Q: What are the two sequences?

A: The target, a DUF1877 family protein from Actinomycetes: MTLRVHTVLFDQDREMTLLDDLAPGADFAGFESFRTTVWGSDAMRALGARYFPVLNGENMLTVLPEEVADFLHECATVEAHLAEIAPHTDPQHSHGWHVEEISGRLATIQAAAERALEVGGGVLIW

The starting design, an 81-residue minibinder: MSEENKKLVEILEDLLEKLRRYKRQGVKQVYLDVKSYLDRIMDRVKREFPELAEIIKDYRKMDFEELEKFLEEFIEEIKSQ

The two are predicted to dock like this:
């Protein structure tokens, strides 16, 4: 199981419709382990992030249309501090490898959020 | 199994695990999210896998247990191809 990110629209009953094509890799928001090692890590919380830490454990993150601008600001903060967030203790991959991998996953999330802002929708990560 | 079928199985197995997880948590929204996601998957299946399209059931009328069973059976059918 992996984390997936989608741009979504909400109807008048707050029912969610996913807008994205399900092309392989276009929605990849990270490995399941990212819930604890990246998005929900102590380093992420230390930045004062409000949205990404929701993904710790088995939670889904829903970003409402009125929250998307704040979420994009948080994405920019995370991007500026990737070196502080990226794991150092993985014997199989360097810190730089983790920075690059996380950067790619964050770019996918940012793209979904930017689309959400354009269409007046939200973001789902699950 | 073909590479395209393996990718489809991976997407559907991932979705089934999510359905089970959020059912345990009592998250009612997960049924709508799963069905909305299946709409996108099944649109692709109808275009690219016409033989599989013939076995697509009306999952939008299903309850949770029926939906879980449908996903399990659909995945097994793909694996048997």
């Amino acid at each position: 199981m992996t984390l997936r990110v989608h741009t979504v629209l909400f109807d008048q009953d707050r029912e969610m419709t996913l807008l994205d094509d399900l092309a392989p890799g276009a929605d990849f928001a990270g490995f399941e382990s990212f819930r604890t090692t990246v998005w929900g890590s102590d380093a992420m919380r230390a930045l004062g992030a409000r949205y990404f830490p929701v993904l710790n454990g088995e939670n889904m993150l829903t970003v409402l249309p009125e929250e998307v601008a704040d979420f994009l600001h948080e994405c920019a903060t995370v991007e500026a501090h990737l070196a502080e967030i990226a794991p150092h203790t993985d014997p199989q991959h360097s810190h730089g490898w983790h920075v690059e991998e996380i950067s790619g996953r964050l770019a996918t999330i940012q793209a979904a959020a930017e689309r959400a802002l354009e269409v007046g929708g939200g973001v789902l990560i699950w | 199994m073909s590479e395209e079928n393996k990718k489809l199985v991976e997407i559907l197995e991932d979705l089934l695990e999510k359905l089970r997880r959020y059912k345990r948590q009592g998250v009612k929204q997960v049924y709508l999210d799963v069905k909305s996601y299946l709409d996108r998957i099944m649109d692709r299946v109808k275009r690219e896998f016409p033989e599989l399209a013939e076995i697509i059931k009306d999952y939008r009328k299903m309850d949770f247990e029926e939906l879980e069973k449908f996903l399990e059976e659909f995945i097994e059918e793909i694996k048997s191809q």

Q: Where does the binder sit?

A: Its first two helices lie across target strands carrying Arg4, Met16, Leu18 and Trp126. Around these are the target's N-terminus, loops spanning Leu19 to Asp27 and Glu58 to Met60, and the helical residues Glu32 and Arg35. Every structure and outcome here is a model's prediction, with no binding measurements behind it.

Q: What happens to the binder with tryptophan in place of Arg21, histidine in place of Gln29 and glutamate in place of Arg44?

A: The mutant ranks far worse than the start, with no reliable binding pose. Arg21, on helix 1, forms salt bridges with the target's Glu32 and Glu58, which tryptophan cannot replace. The loop residue Gln29 rests on target Met16, while Arg44 has no lasting contact. The lost charge is a plausible cause, but the swaps are not separated.

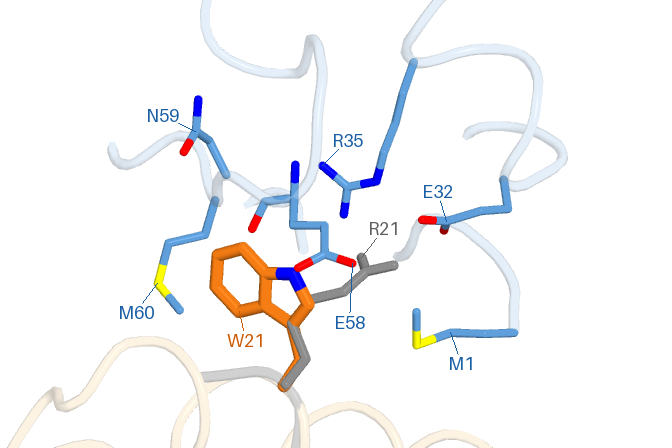
Tryptophan in place of Arg21, overlaid on the earlier pose near Glu32 and Glu58, with the old side chain gray, the new one orange and target residues blue. Only one of the repeated predictions is pictured each time, with dashes for its possible hydrogen bonds; the text follows the consensus of the predictions, so the two can differ.

Q: And isoleucine in place of Lys18, tryptophan in place of Tyr22 and glutamate in place of Gln29?

A: Predicted affinity falls sharply, and the model cannot place the binder with confidence. In the start, Lys18 hydrogen-bonds to the target backbone at Thr2 and Trp126, and Tyr22 to Arg35 and the Glu58 backbone. Isoleucine has no side-chain donor and tryptophan needs more room, so either could contribute, as could the new charge at 29.

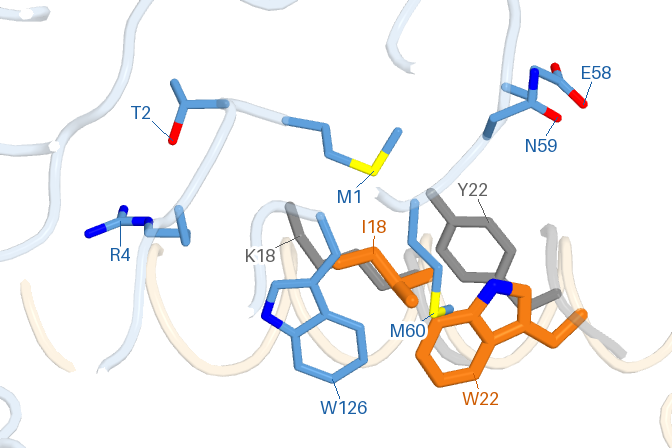
Isoleucine in place of Lys18 and tryptophan in place of Tyr22, overlaid on the earlier pose near Thr2, Glu58 and Trp126.

Q: What about tyrosine in place of Arg21 alone?

A: That is computed to be strongly unfavorable, again leaving no trustworthy pose. This single swap suggests that the target's Glu32 and Glu58 need a positive partner, and that an aromatic ring is a poor substitute.

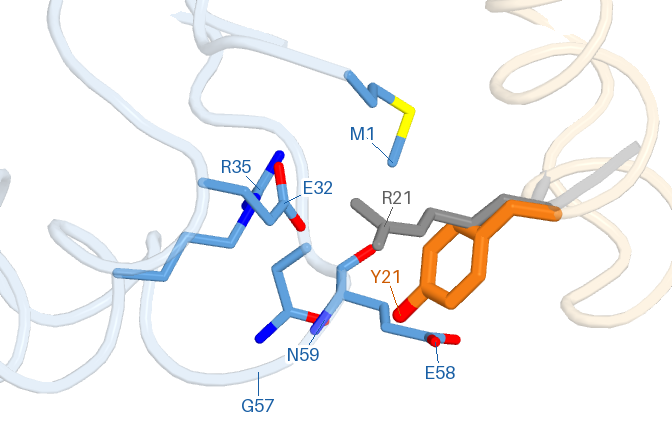
Tyrosine in place of Arg21, overlaid on the earlier pose beside Glu32, Arg35 and Glu58.

Q: How does phenylalanine in place of Lys7 fare?

A: It ranks better and becomes the current lead. Lys7, early in helix 1, has no stable partner, whereas the ring lies against the target's Leu22, Ala23 and Pro24. Covering this nonpolar stretch of loop probably explains the gain.

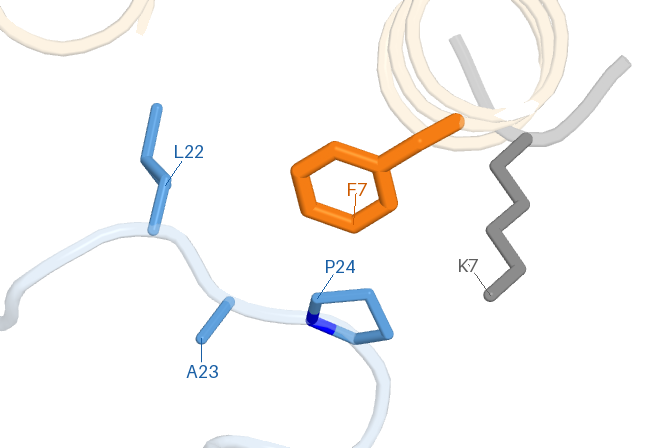
Phenylalanine in place of Lys7, with target Leu22, Ala23 and Pro24.

Q: What comes of arginine in place of Tyr22, isoleucine in place of Gln29 and valine in place of Ile41?

A: The mutant ranks worse than the current lead. Arg22 keeps contact with target Met60 but loses the tyrosine's links to Arg35, Glu58 and Asn59, and its charge may sit badly near Arg35. Ile29 finds no partner, and Val41 meets target Leu22 as isoleucine does. No one swap can be singled out.

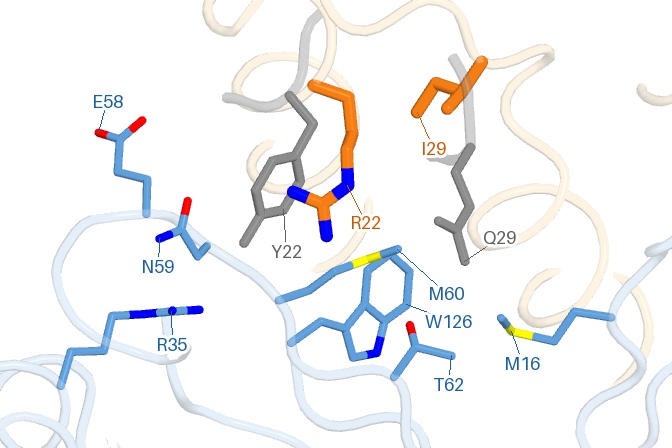
Arginine in place of Tyr22 and isoleucine in place of Gln29, with target residues including Met16, Arg35, Glu58 and Met60.

Q: And glutamine in place of Leu15?

A: Predicted affinity falls steeply. Both side chains reach from helix 1 to the target's Trp126, so the contacts explain little. A polar amide is probably costly to bury where leucine offers a greasy surface to the indole ring.

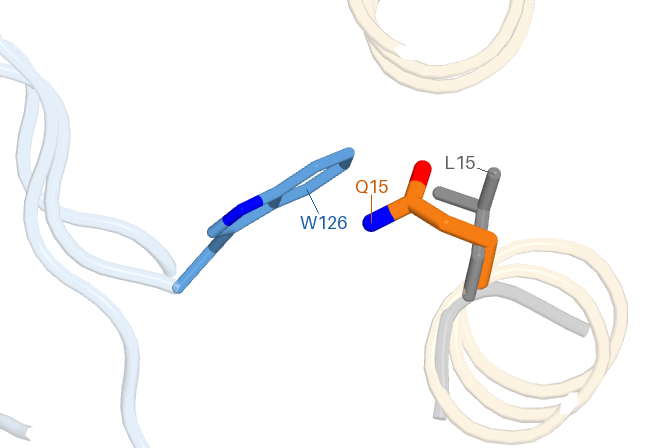
Glutamine in place of Leu15, beside target Trp126.

Q: What does isoleucine in place of Asp33 do?

A: It is predicted to be helpful, and joins Phe7 in the current lead. Asp33, on helix 2, lies against the target's Met16 and Trp126; isoleucine keeps those and adds Met60 and Leu124. This hydrophobic patch likely prefers a hydrocarbon to a carboxylate that must shed its water.

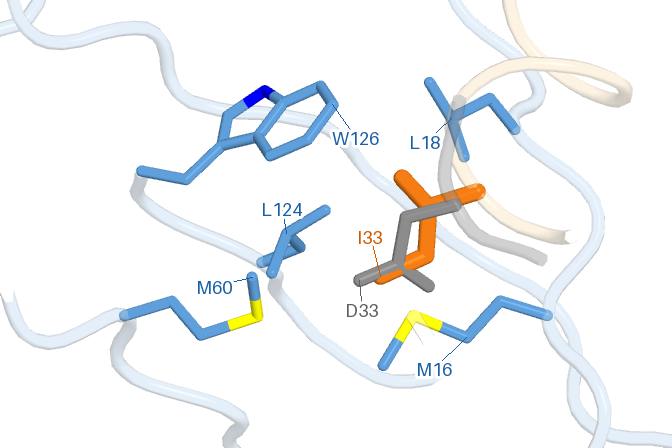
Isoleucine in place of Asp33, among target Met16, Met60, Leu124 and Trp126.

Q: How about lysine in place of Asp14, glutamate in place of Lys18 and leucine in place of Tyr22?

A: This ranks far worse, and no dependable pose emerges. Asp14 forms a salt bridge with target Arg4, which lysine would repel. Glutamate cannot donate Lys18's hydrogen bonds to the target backbone, and leucine lacks Tyr22's hydroxyl. Any of these could matter.

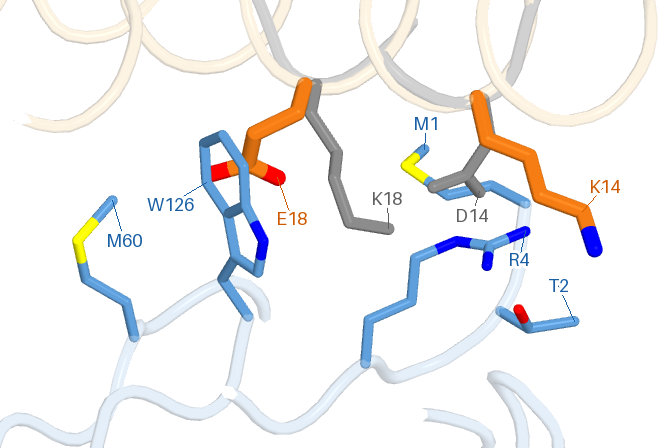
Lysine in place of Asp14 and glutamate in place of Lys18, overlaid on the earlier pose near Thr2, Arg4 and Trp126.

Q: And valine in place of Ile33?

A: The swap is computed to be unfavorable, so isoleucine stays. Valine still touches the target's Met16, Leu124 and Trp126 but no longer reaches Met60. Length appears to matter here along with hydrophobicity.

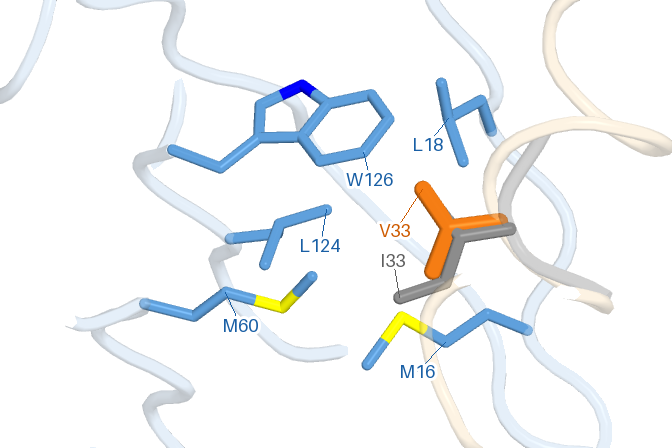
Valine in place of Ile33, with target Met16, Met60, Leu124 and Trp126.

Q: What follows from valine in place of Ile11, lysine in place of Arg40 and tyrosine in place of Arg44?

A: Predicted affinity rises, and all three enter the current lead. Val11 settles against target Leu22, which isoleucine only grazes. On helix 2, Lys40 leaves Leu22 to lie along Leu19 and Asp20, with a hydrogen bond to the Leu19 backbone and a salt bridge to Asp21. Tyr44 trades arginine's hydrogen bond to the Leu22 backbone for packing against that residue. The set seems to match this partly acidic, partly greasy loop, though each swap's share is unknown.

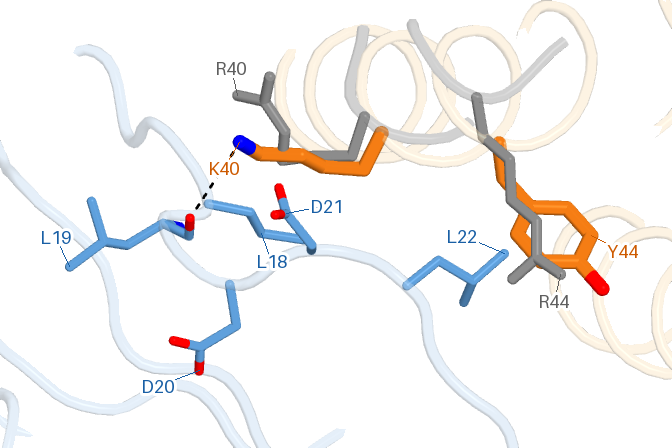
Lysine in place of Arg40 and tyrosine in place of Arg44, along target Leu18 to Leu22.

Q: What about lysine in place of Asn5, lysine in place of Tyr31 and valine in place of Ile78?

A: The mutant ranks better and takes over as the current lead. None of these positions has a lasting target contact before or after. Elsewhere, binder Val27 gains contact with target Met60 and Gln25 loses a hydrogen bond to Glu58, but the contacts do not clearly explain the result.

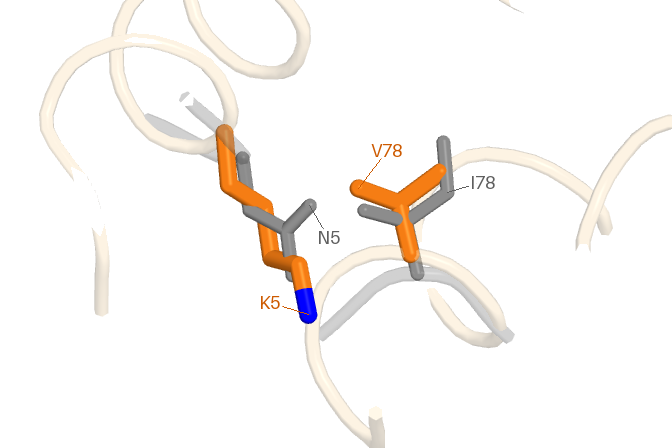
Lysine in place of Asn5 and valine in place of Ile78, with no target residue near enough to draw.

Q: How does tyrosine in place of Val11 fare?

A: It is predicted to be harmful. Tyrosine keeps the contact with target Leu22 and adds hydrogen bonds to Arg4 and Asp27. However, the binder's Tyr37 loses Arg4 and its Tyr44 loses Leu22, so the large ring may be crowding out its neighbors.

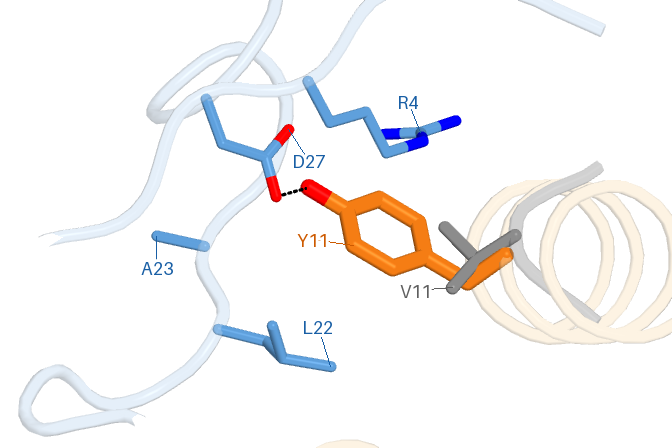
Tyrosine in place of Val11, among target Arg4, Leu22 and Asp27.

Q: And histidine in place of Gln25?

A: Predicted affinity is essentially unchanged, and the current lead stands. Gln25, at the end of helix 1, hydrogen-bonds to the target's Glu58 backbone, while histidine only brushes Glu58 and Asn59. That bond seems dispensable.

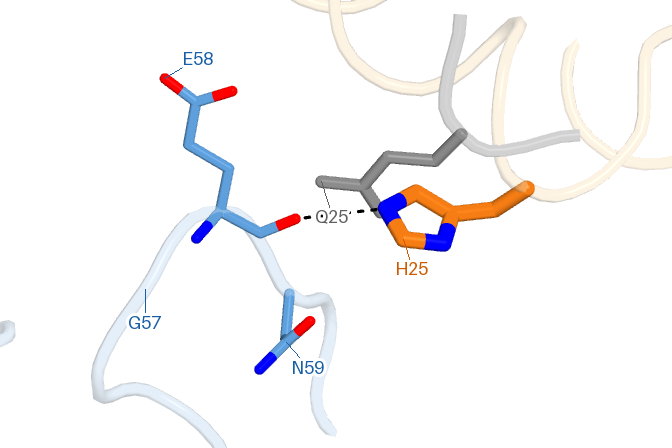
Histidine in place of Gln25, near target Glu58 and Asn59.

Q: What happens with phenylalanine in place of Val34?

A: It ranks worse. Both residues touch target Trp126 from helix 2, but with phenylalanine the binder's Tyr22 loses Arg35 and Asn59, and its Val27 loses Met60. The extra bulk may disturb the fit nearby.

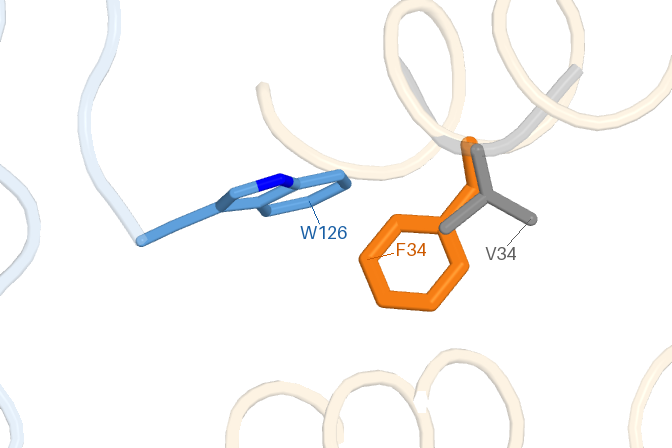
Phenylalanine in place of Val34, beside target Trp126.

Q: And arginine in place of Lys18, lysine in place of Arg21 and glutamine in place of Arg47?

A: Together they are computed to be highly unfavorable. Arg18 retains the backbone hydrogen bonds but now presses against the target's Met1 and like-charged Arg4, while binder Asp14 loses Met1 and Thr2. Lys21 keeps the salt bridges to Glu32 and Glu58, and position 47 gives up only a glancing contact with Leu22. Crowding near Arg4 is one possible cause, but preserving charges at 18 and 21 does not guarantee the result.

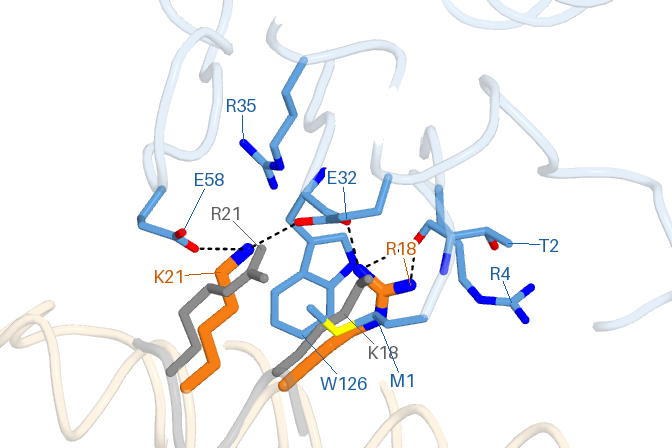
Arginine in place of Lys18 and lysine in place of Arg21, with target residues including Arg4, Glu32, Glu58 and Trp126.

Q: What does histidine in place of Tyr22 do?

A: It is predicted to be harmless but brings no gain, so tyrosine stays. Histidine still lies against the target's Met60 and Trp126, while dropping Arg35, Glu58 and Asn59. A modest ring may therefore matter more than tyrosine's hydrogen bonds, whose loss alone is unlikely to explain the earlier mutants at this position.

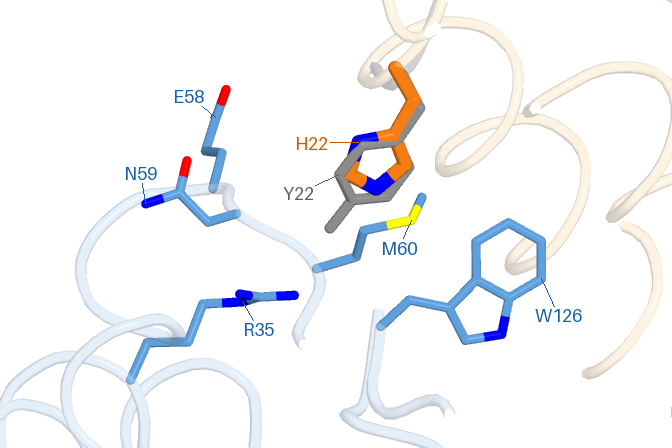
Histidine in place of Tyr22, with target Arg35, Glu58, Met60 and Trp126.

Q: And aspartate in place of Glu10?

A: The mutant ranks about the same and is not kept. Either acid on helix 1 only skims target Arg4, so shortening it seems to matter little.

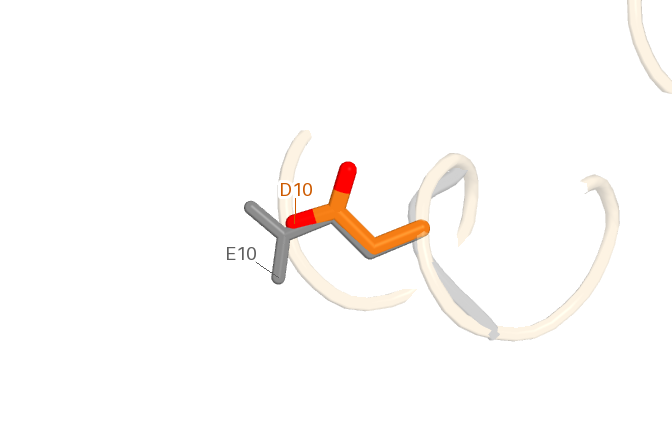
Aspartate in place of Glu10, with no target residue close enough to show.

Q: Which design comes out on top?

A: The one carrying Lys5, Phe7, Val11, Lys31, Ile33, Lys40, Tyr44 and Val78. It ranks far better than the start, and its interface is predicted with confidence.

Its sequence is: MSEEKKFLVEVLEDLLEKLRRYKRQGVKQVKLIVKSYLDKIMDYVKREFPELAEIIKDYRKMDFEELEKFLEEFIEEVKSQ

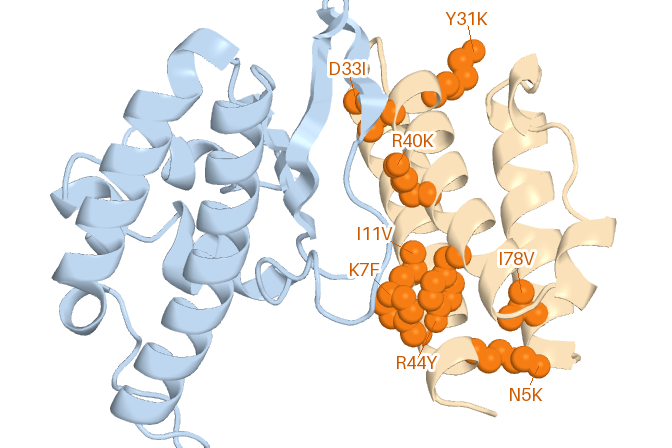
The final complex, with the target pale blue, the binder pale orange and side chains that differ from the start as orange spheres.

Q: What does this target want from a binder?

A: The predictions favor nonpolar cover for two target patches. Around Trp126, Met16 and Met60, that means the binder's Leu15, an isoleucine at 33, a compact Val34 and tyrosine or histidine at 22. Around target Leu22, it means Phe7, with Val11 and Tyr44 supported only as part of a group.

They also favor well-placed charges: binder Arg21 between the target's Glu32 and Glu58, and, on evidence from combined swaps, Asp14 facing Arg4, Lys18 reaching the Thr2 and Trp126 backbone, and Lys40 beside Asp21. Positions 10 and 25 tolerate the changes tried.

The predictions argue against an aromatic at 21, a polar amide at 15, an acid or a shorter branch at 33, and large rings at 11 or 34, even where a ring adds contacts.